The target is a guanosine deaminase-like protein from Papaver somniferum.

Target sequence: MQMDTDHKFLKQSVEEAYESVNTKDGYPLGAVIVRNGEVVVSCHNMARKYKDPTAHAEMIAIRMACEKLHMEKFSDCEIYASCEPCPMCFAAIQFTSIKRLVYGAGAEALAPMGFGNFISDALRGTTAFEKANLEIKKAEGDDAIMAKQALLSWPNFHKTEVTNFSHYLFPQLLMNFYHFDQ

Starting minibinder sequence: MSLKEKLRKRFFELYDKLVERFDEHGGELVITDEEAFEFLKLVILLNDEDEEVKEAAKEFAKKITQ

Predicted complex (target, then binder):
Amino acid sequence: MQMDTDHKFLKQSVEEAYESVNTKDGYPLGAVIVRNGEVVVSCHNMARKYKDPTAHAEMIAIRMACEKLHMEKFSDCEIYASCEPCPMCFAAIQFTSIKRLVYGAGAEALAPMGFGNFISDALRGTTAFEKANLEIKKAEGDDAIMAKQALLSWPNFHKTEVTNFSHYLFPQLLMNFYHFDQ
Amino acid sequence: MSLKEKLRKRFFELYDKLVERFDEHGGELVITDEEAFEFLKLVILLNDEDEEVKEAAKEFAKKITQ
Repeated sequence: MQMDTDHKFLKQSVEEAYESVNTKDGYPLGAVIVRNGEVVVSCHNMARKYKDPTAHAEMIAIRMACEKLHMEKFSDCEIYASCEPCPMCFAAIQFTSIKRLVYGAGAEALAPMGFGNFISDALRGTTAFEKANLEIKKAEGDDAIMAKQALLSWPNFHKTEVTNFSHYLFPQLLMNFYHFDQ
Repeated sequence: MSLKEKLRKRFFELYDKLVERFDEHGGELVITDEEAFEFLKLVILLNDEDEEVKEAAKEFAKKITQ
């Protein structure tokens, strides 16, 4: 029951991630806020459209939920994010008292795009965030793969016209990926 | 067969080919752009989901950047 529900809403956040790129609104990152099994808001990254680097899917979702619910605290809500929230979004989630976060792709999946190391360091291992009163679930298996597939739609990821990709850039990207793991 | 298992099968098919090719060419990376993109994609998708894939990809990365 809970697994079917988590799959459903995580999938919706992944669909939003694809929509962000398809519409050129932003990057392939989505978020869904749910209350008592029903979607309150569903949205995606708007950084390109708004020219606002803080217009992350989670930030947009929180702002929309506040407006729709006429509330600033939602302890009966859950948030589903296609990718692990950055430190800004994680703090914003905690300000709302949202009881549960489910995310699909870990931040390390963004390392080949140049973003992953920052997020992991800021969220994991900090005493302040380890004491957070927020249930956090990372998707596993096919759900995690589904969420990571959306990241592959990053605008320039699949460019075959890049000179020396296979012999220069590829080894560097692969090596950078595993430095993130260490 | 699950998506994970299909991707895992493809990863090791590609990995085995690339490692054999590397060894046959005296430690030179011989890879097309298409193969490189596919390998990187498979690593991104599977790294946290399959420990054997993670270990193999890490070994390959060290091998080609020595």

Every structure and outcome here is a computed prediction, and no binding was measured.

## Candidate 1: S2->A and A57->E

Would the binder with S2->A and A57->E be stronger or weaker than the starting design?

Result: Neither; predicted binding is about equal. Binder position 2 only grazes target D142 with either side chain. In helix 3, A57 rests against target Y178, whereas glutamate merely brushes target L174 and F177. The starting design remains the running best.

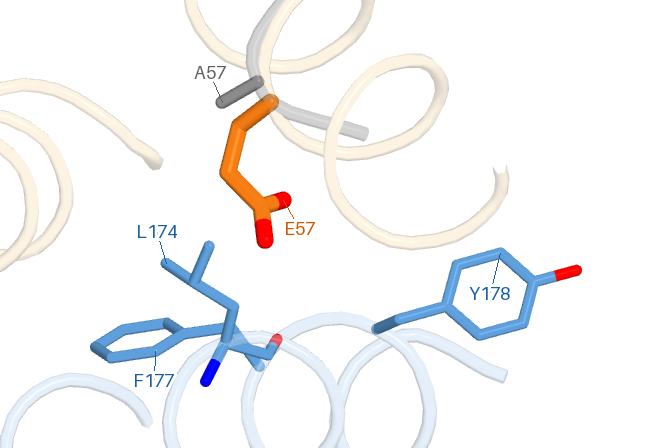
A57->E near target L174, F177 and Y178, with the old side chain gray, the new one orange and target residues blue. Throughout, dashed lines are the polar contacts of just the one model drawn; the text counts only contacts that most of the models share.

## Candidate 2: D48->K

Is the D48->K variant worse at binding than the running best?

Result: Yes, it is predicted to be worse. Binder D48, in the loop after helix 2, lies near the like charges of target E108 and D181, so a positive side chain might seem suitable. The lysine cannot be placed reliably, however, and the contacts leave the loss unexplained. D48 stays.

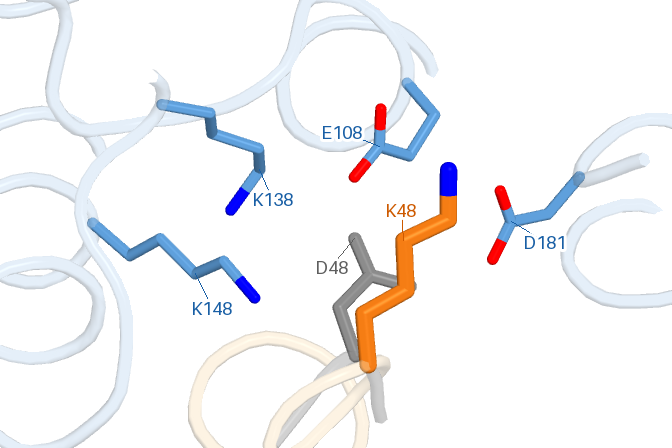
D48->K with target E108, K138, K148 and D181.

## Candidate 3: F37->M

Is it correct to say that F37->M outperforms the running best?

Result: Correct; it is modelled to bind better. In binder helix 2, F37 lies against target H158, K159, T160 and F165. Methionine keeps F165 and trades the others for F157, while binder K41 gains a hydrogen bond to target H158. A flexible, nonpolar chain may fit between these phenylalanines better than a rigid ring. M37 is carried forward.

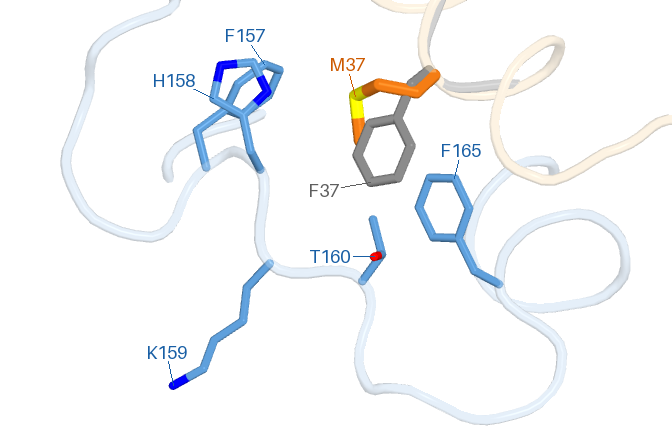
F37->M beside target F157, H158, K159, T160 and F165.

## Candidate 4: K41->A

Does K41->A represent an improvement in binding?

Result: No, a predicted regression. Binder K41 runs from helix 2 along target L152, F157 and H158, hydrogen bonding to the histidine. Alanine retains only F157. Lysine's long hydrocarbon stem and polar tip probably both suit this mixed surface, and K41 stays.

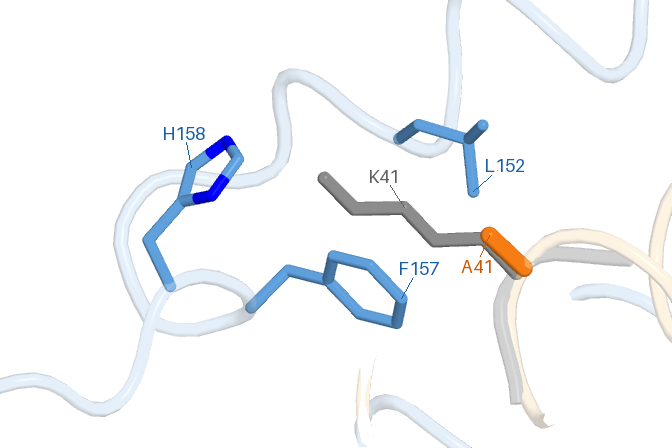
K41->A beside target L152, F157 and H158.

## Candidate 5: E49->N

Would E49->N make a stronger or a weaker binder?

Result: Weaker, the prediction suggests. Binder loop residue E49 forms a salt bridge with target K138, hydrogen bonds to the backbone of G141 and touches A144. Asparagine, shorter and uncharged, only skims the area. Binder D48 picks up salt bridges to target K138 and K148, apparently without making up the loss. E49 is retained.

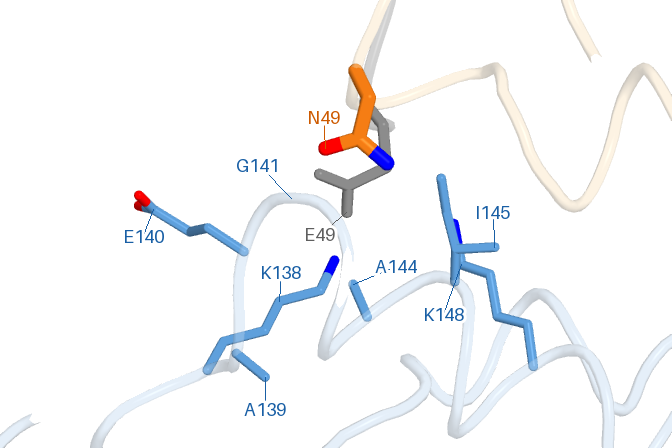
E49->N near target K138, G141, A144, I145 and K148.

## Candidate 6: K58->P

Is the K58->P variant worse at binding than the running best?

Result: No, they are computed to be comparable. Lysine and proline both meet target Y178 from binder helix 3, which suggests that the positive charge is dispensable. Proline can disrupt a helix, but no net penalty appears here. The running best keeps K58.

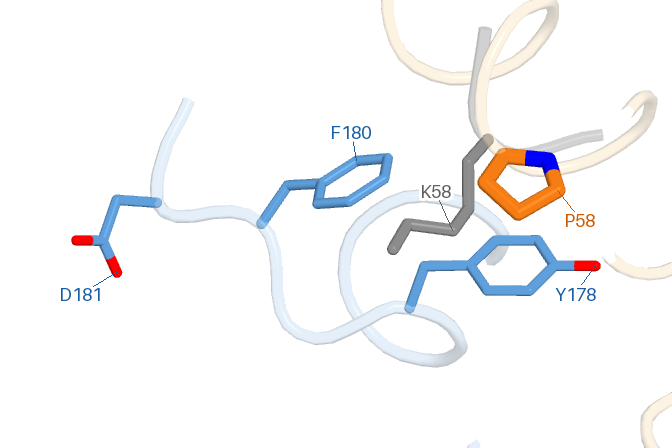
K58->P near target Y178, F180 and D181.

## Candidate 7: I44->F

Is it correct to say that I44->F outperforms the running best?

Result: Correct, and by a large predicted margin. In binder helix 2, I44 contacts target P112, L152 and F157 and makes a backbone hydrogen bond to K148. Phenylalanine preserves all of this and also reaches target A109, M113, L151, F177 and more of K148. The ring appears to fill a hydrophobic pocket that isoleucine leaves partly empty. Binder D48 also gains a salt bridge to target K148. F44 joins M37 in the running best.

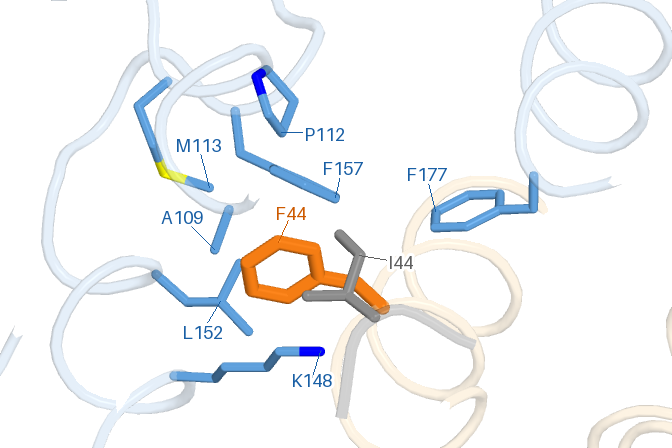
I44->F among target A109, P112, M113, K148, L152, F157 and F177.

## Candidate 8: L45->A and A61->H

Do L45->A and A61->H together improve binding?

Result: No, the model predicts a step back. Binder L45, in helix 2, covers target I145, K148, Q149 and L152, and alanine gives up most of that contact. In helix 3, H61 keeps target L174 and M175 and exchanges Y178 for P171, hydrogen bonding to its backbone. Lost leucine packing is a plausible cause, but the two effects cannot be separated. Neither mutation is kept.

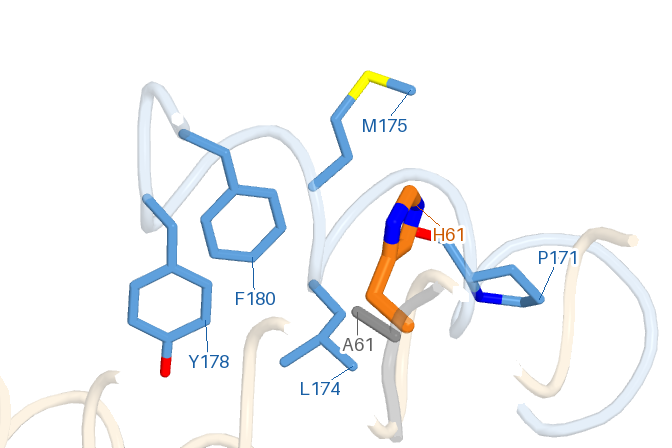
A61->H near target P171, L174, M175 and Y178.

## Candidate 9: F39->M

Would F39->M make a stronger or a weaker binder?

Result: Neither; it seems equivalent in the prediction. From binder helix 2, F39 touches target F170 and L174, while methionine touches only F170. Nonpolar contact with F170 may be enough here. F39 remains.

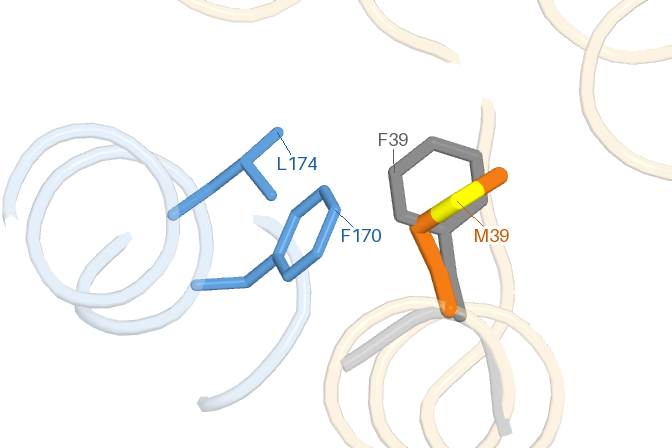
F39->M beside target F170 and L174.

## Candidate 10: F44->H

Is the F44->H variant worse at binding than the running best?

Result: Yes, far worse by prediction. Histidine still occupies the pocket and adds target Y178, but loses P112, M113, F177 and the backbone hydrogen bond to K148. Binder D48 also loses its salt bridge. A smaller, polar ring is probably a poor match for these largely nonpolar walls, so aromatic character alone seems insufficient. F44 stays.

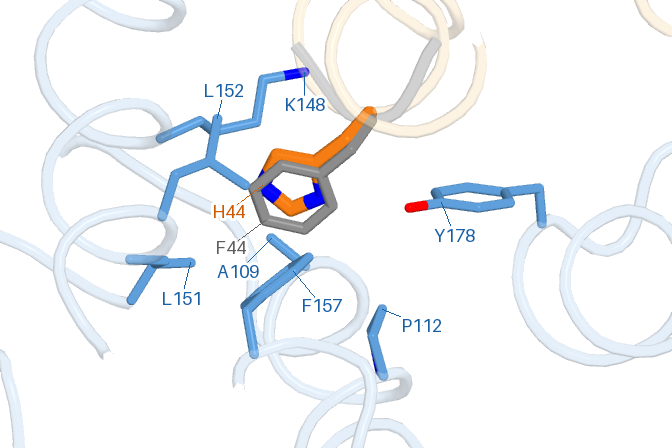
F44->H among target A109, P112, K148, L151, L152, F157 and Y178.

## Candidate 11: A57->R

Is it correct to say that A57->R outperforms the running best?

Result: Incorrect; predicted performance is on par. Binder A57 now has only glancing contact with target L174 and Y178. Arginine lies against L174, hydrogen bonds to its backbone and forms a salt bridge with target D181, while binder N47 loses its hold on target Y178. The new bonds may simply offset the losses. A57 is retained.

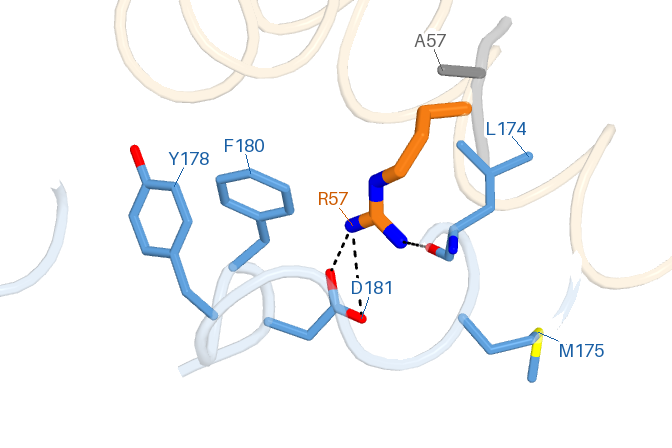
A57->R near target L174, Y178 and D181.

## Candidate 12: L46->A

Does L46->A represent an improvement in binding?

Result: No, binding is expected to weaken. Binder L46 only brushes target I145, and alanine makes no lasting contact, so direct contacts explain little. Binder K4 and L45 also lose I145, although L7 gains it. The leucine may help hold helices 1 and 2 in position, and it stays.

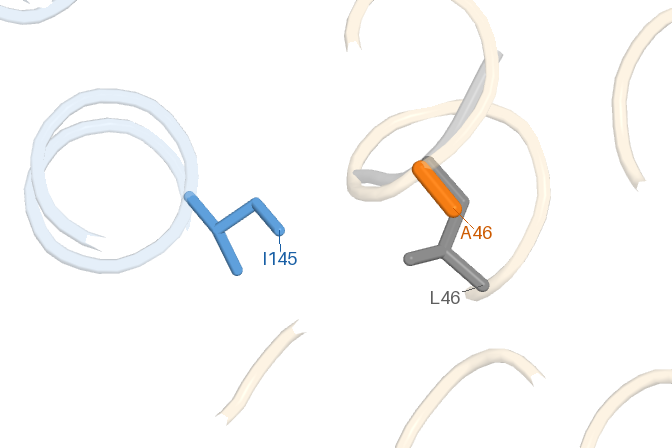
L46->A near target I145.

## Candidate 13: F44->A and A61->I

Would F44->A with A61->I make a stronger or a weaker binder?

Result: Much weaker, according to the prediction. Binder A44 retains only target F177 from the pocket that phenylalanine fills. I61 meets the same target residues as alanine: L174, M175 and Y178. The emptied pocket is the likely cause, in line with F44->H, though neither mutation is tested alone. Both are discarded.

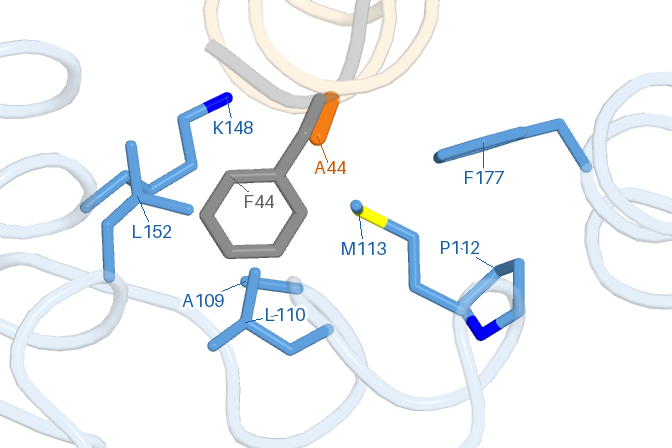
F44->A among target A109, P112, M113, K148, L152 and F177.

## Candidate 14: A57->F

Is the A57->F variant worse at binding than the running best?

Result: No, the two are modelled as comparable. Phenylalanine settles against target L174, Y178 and F180, which alanine hardly reaches, while binder D33, A36 and M37 lose contacts with target S166 or F165. As with arginine, more contact at position 57 brings no net gain. A57 remains.

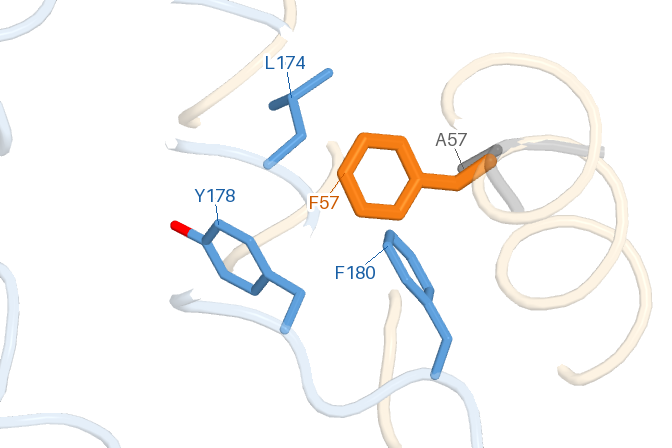
A57->F beside target L174, Y178 and F180.

## Candidate 15: E49->D and K58->E

Is it correct to say that E49->D with K58->E outperforms the running best?

Result: Incorrect; it is predicted to fall far short. Binder E49 now contacts target E140, A144 and I145 and hydrogen bonds to the G141 backbone. Aspartate keeps the charge but loses that bond and most of the contact, suggesting, as asparagine does, that length matters. Binder K58 rests on target Y178 and F180, whereas glutamate only grazes Y178. Either mutation could contribute, and neither is kept.

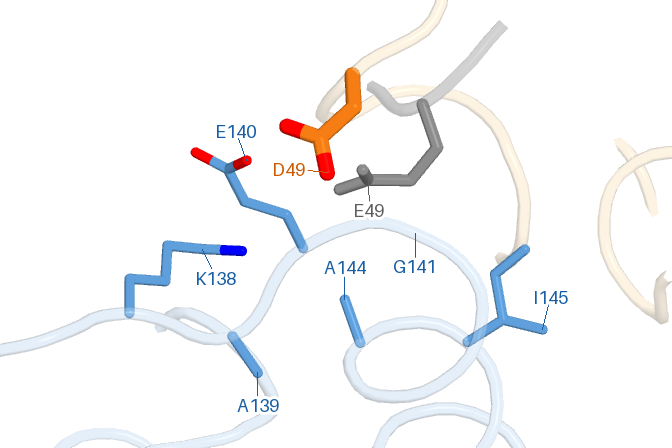
E49->D near target E140, G141, A144 and I145.

## Candidate 16: N47->K and K54->R

Do N47->K and K54->R together improve binding?

Result: Yes, a predicted improvement. Late in binder helix 2, N47 hydrogen bonds to target Y178, while lysine lies against F177 instead. In helix 3, position 54 shifts from light contact with target Y178 to light contact with D181 and Q182. Farther away, binder D33 trades hydrogen bonds to target S166 for bonds to H167. Lysine's stem may suit the aromatic surface, and positive charge may suit D181, but neither mutation can be credited alone. Both are carried forward.

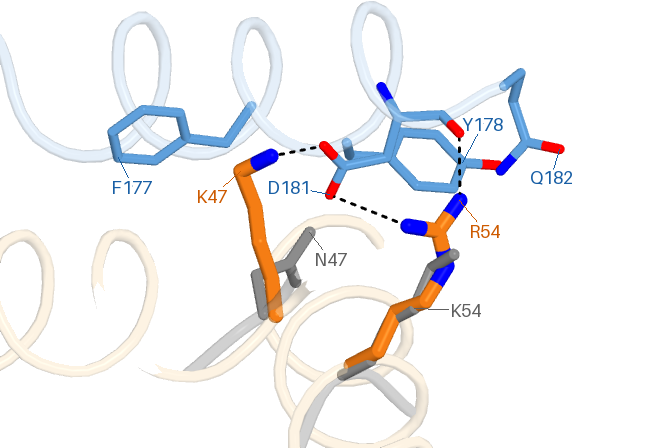
N47->K and K54->R near target F177, Y178, D181 and Q182.

## Candidate 17: A36->I

Would A36->I make a stronger or a weaker binder?

Result: Neither; computed binding is about the same. Early in binder helix 2, A36 contacts target F165, H167 and F170. Isoleucine exchanges F165 for S166, and binder D33 switches its hydrogen bonding from target H167 back to S166. The added bulk seems to rearrange contacts without improving them. A36 stays.

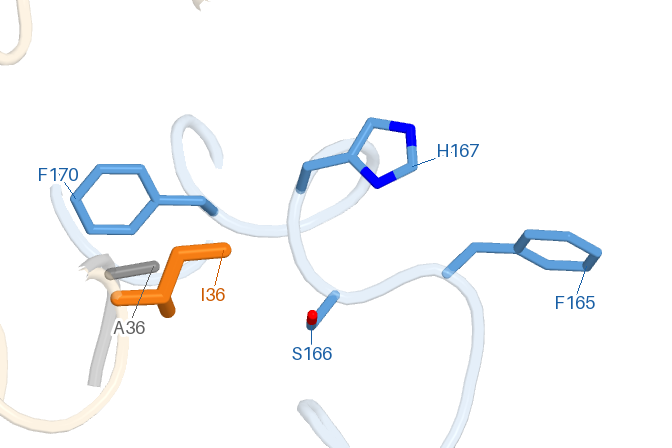
A36->I beside target F165, S166, H167 and F170.

## Candidate 18: F39->L

Is the F39->L variant worse at binding than the running best?

Result: No, they are predicted to be comparable. Like methionine, leucine at binder position 39 keeps target F170 and gives up L174, again suggesting that a ring is optional. F39 is retained.

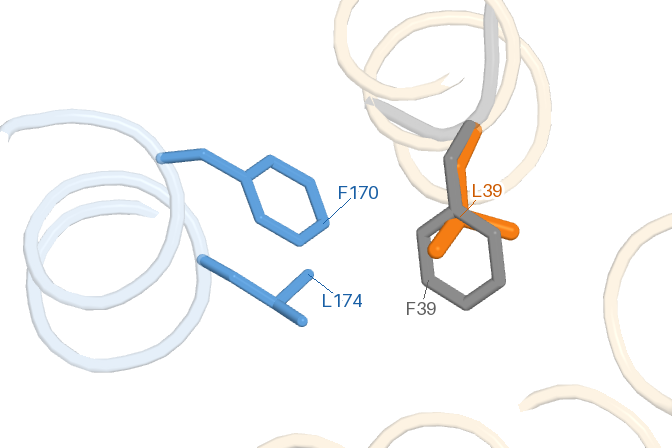
F39->L beside target F170 and L174.

## What this target wants

The overall best is candidate 16, carrying F37->M, I44->F, N47->K and K54->R. It is predicted to bind far better than the starting design, with a confidently modelled interface.

Final sequence: MSLKEKLRKRFFELYDKLVERFDEHGGELVITDEEAMEFLKLVFLLKDEDEEVREAAKEFAKKITQ

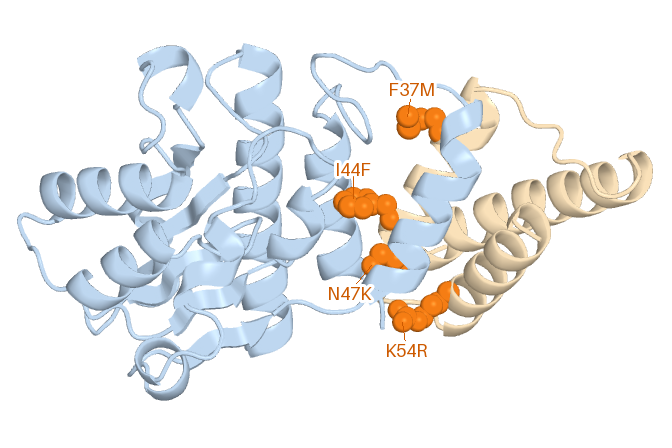
The final complex, with the target pale blue, the binder pale orange and side chains that differ from the start as orange spheres.

Above all, the predictions favor a large nonpolar ring at binder position 44, filling the pocket lined by target A109, P112, M113, L151, L152, F157 and F177. Along the same helix, they favor flexible methionine at 37, long lysine at 41 and leucine at 46, with L45 probably useful too. The following loop does best with aspartate at 48, near target K148, and glutamate at 49, long enough to reach the target G141 backbone. K47 and R54 are favored as a pair.

Binder L40, V43, A61 and I64 help cover the hydrophobic target surface around F170 and L174, though their individual contributions are untested. Position 39 accepts phenylalanine, methionine or leucine, and extra bulk at 36 or 57 brings no predicted gain. The predictions argue against a small or polar residue at 44, alanine at 41 or 46, lysine at 48 and a shorter side chain at 49.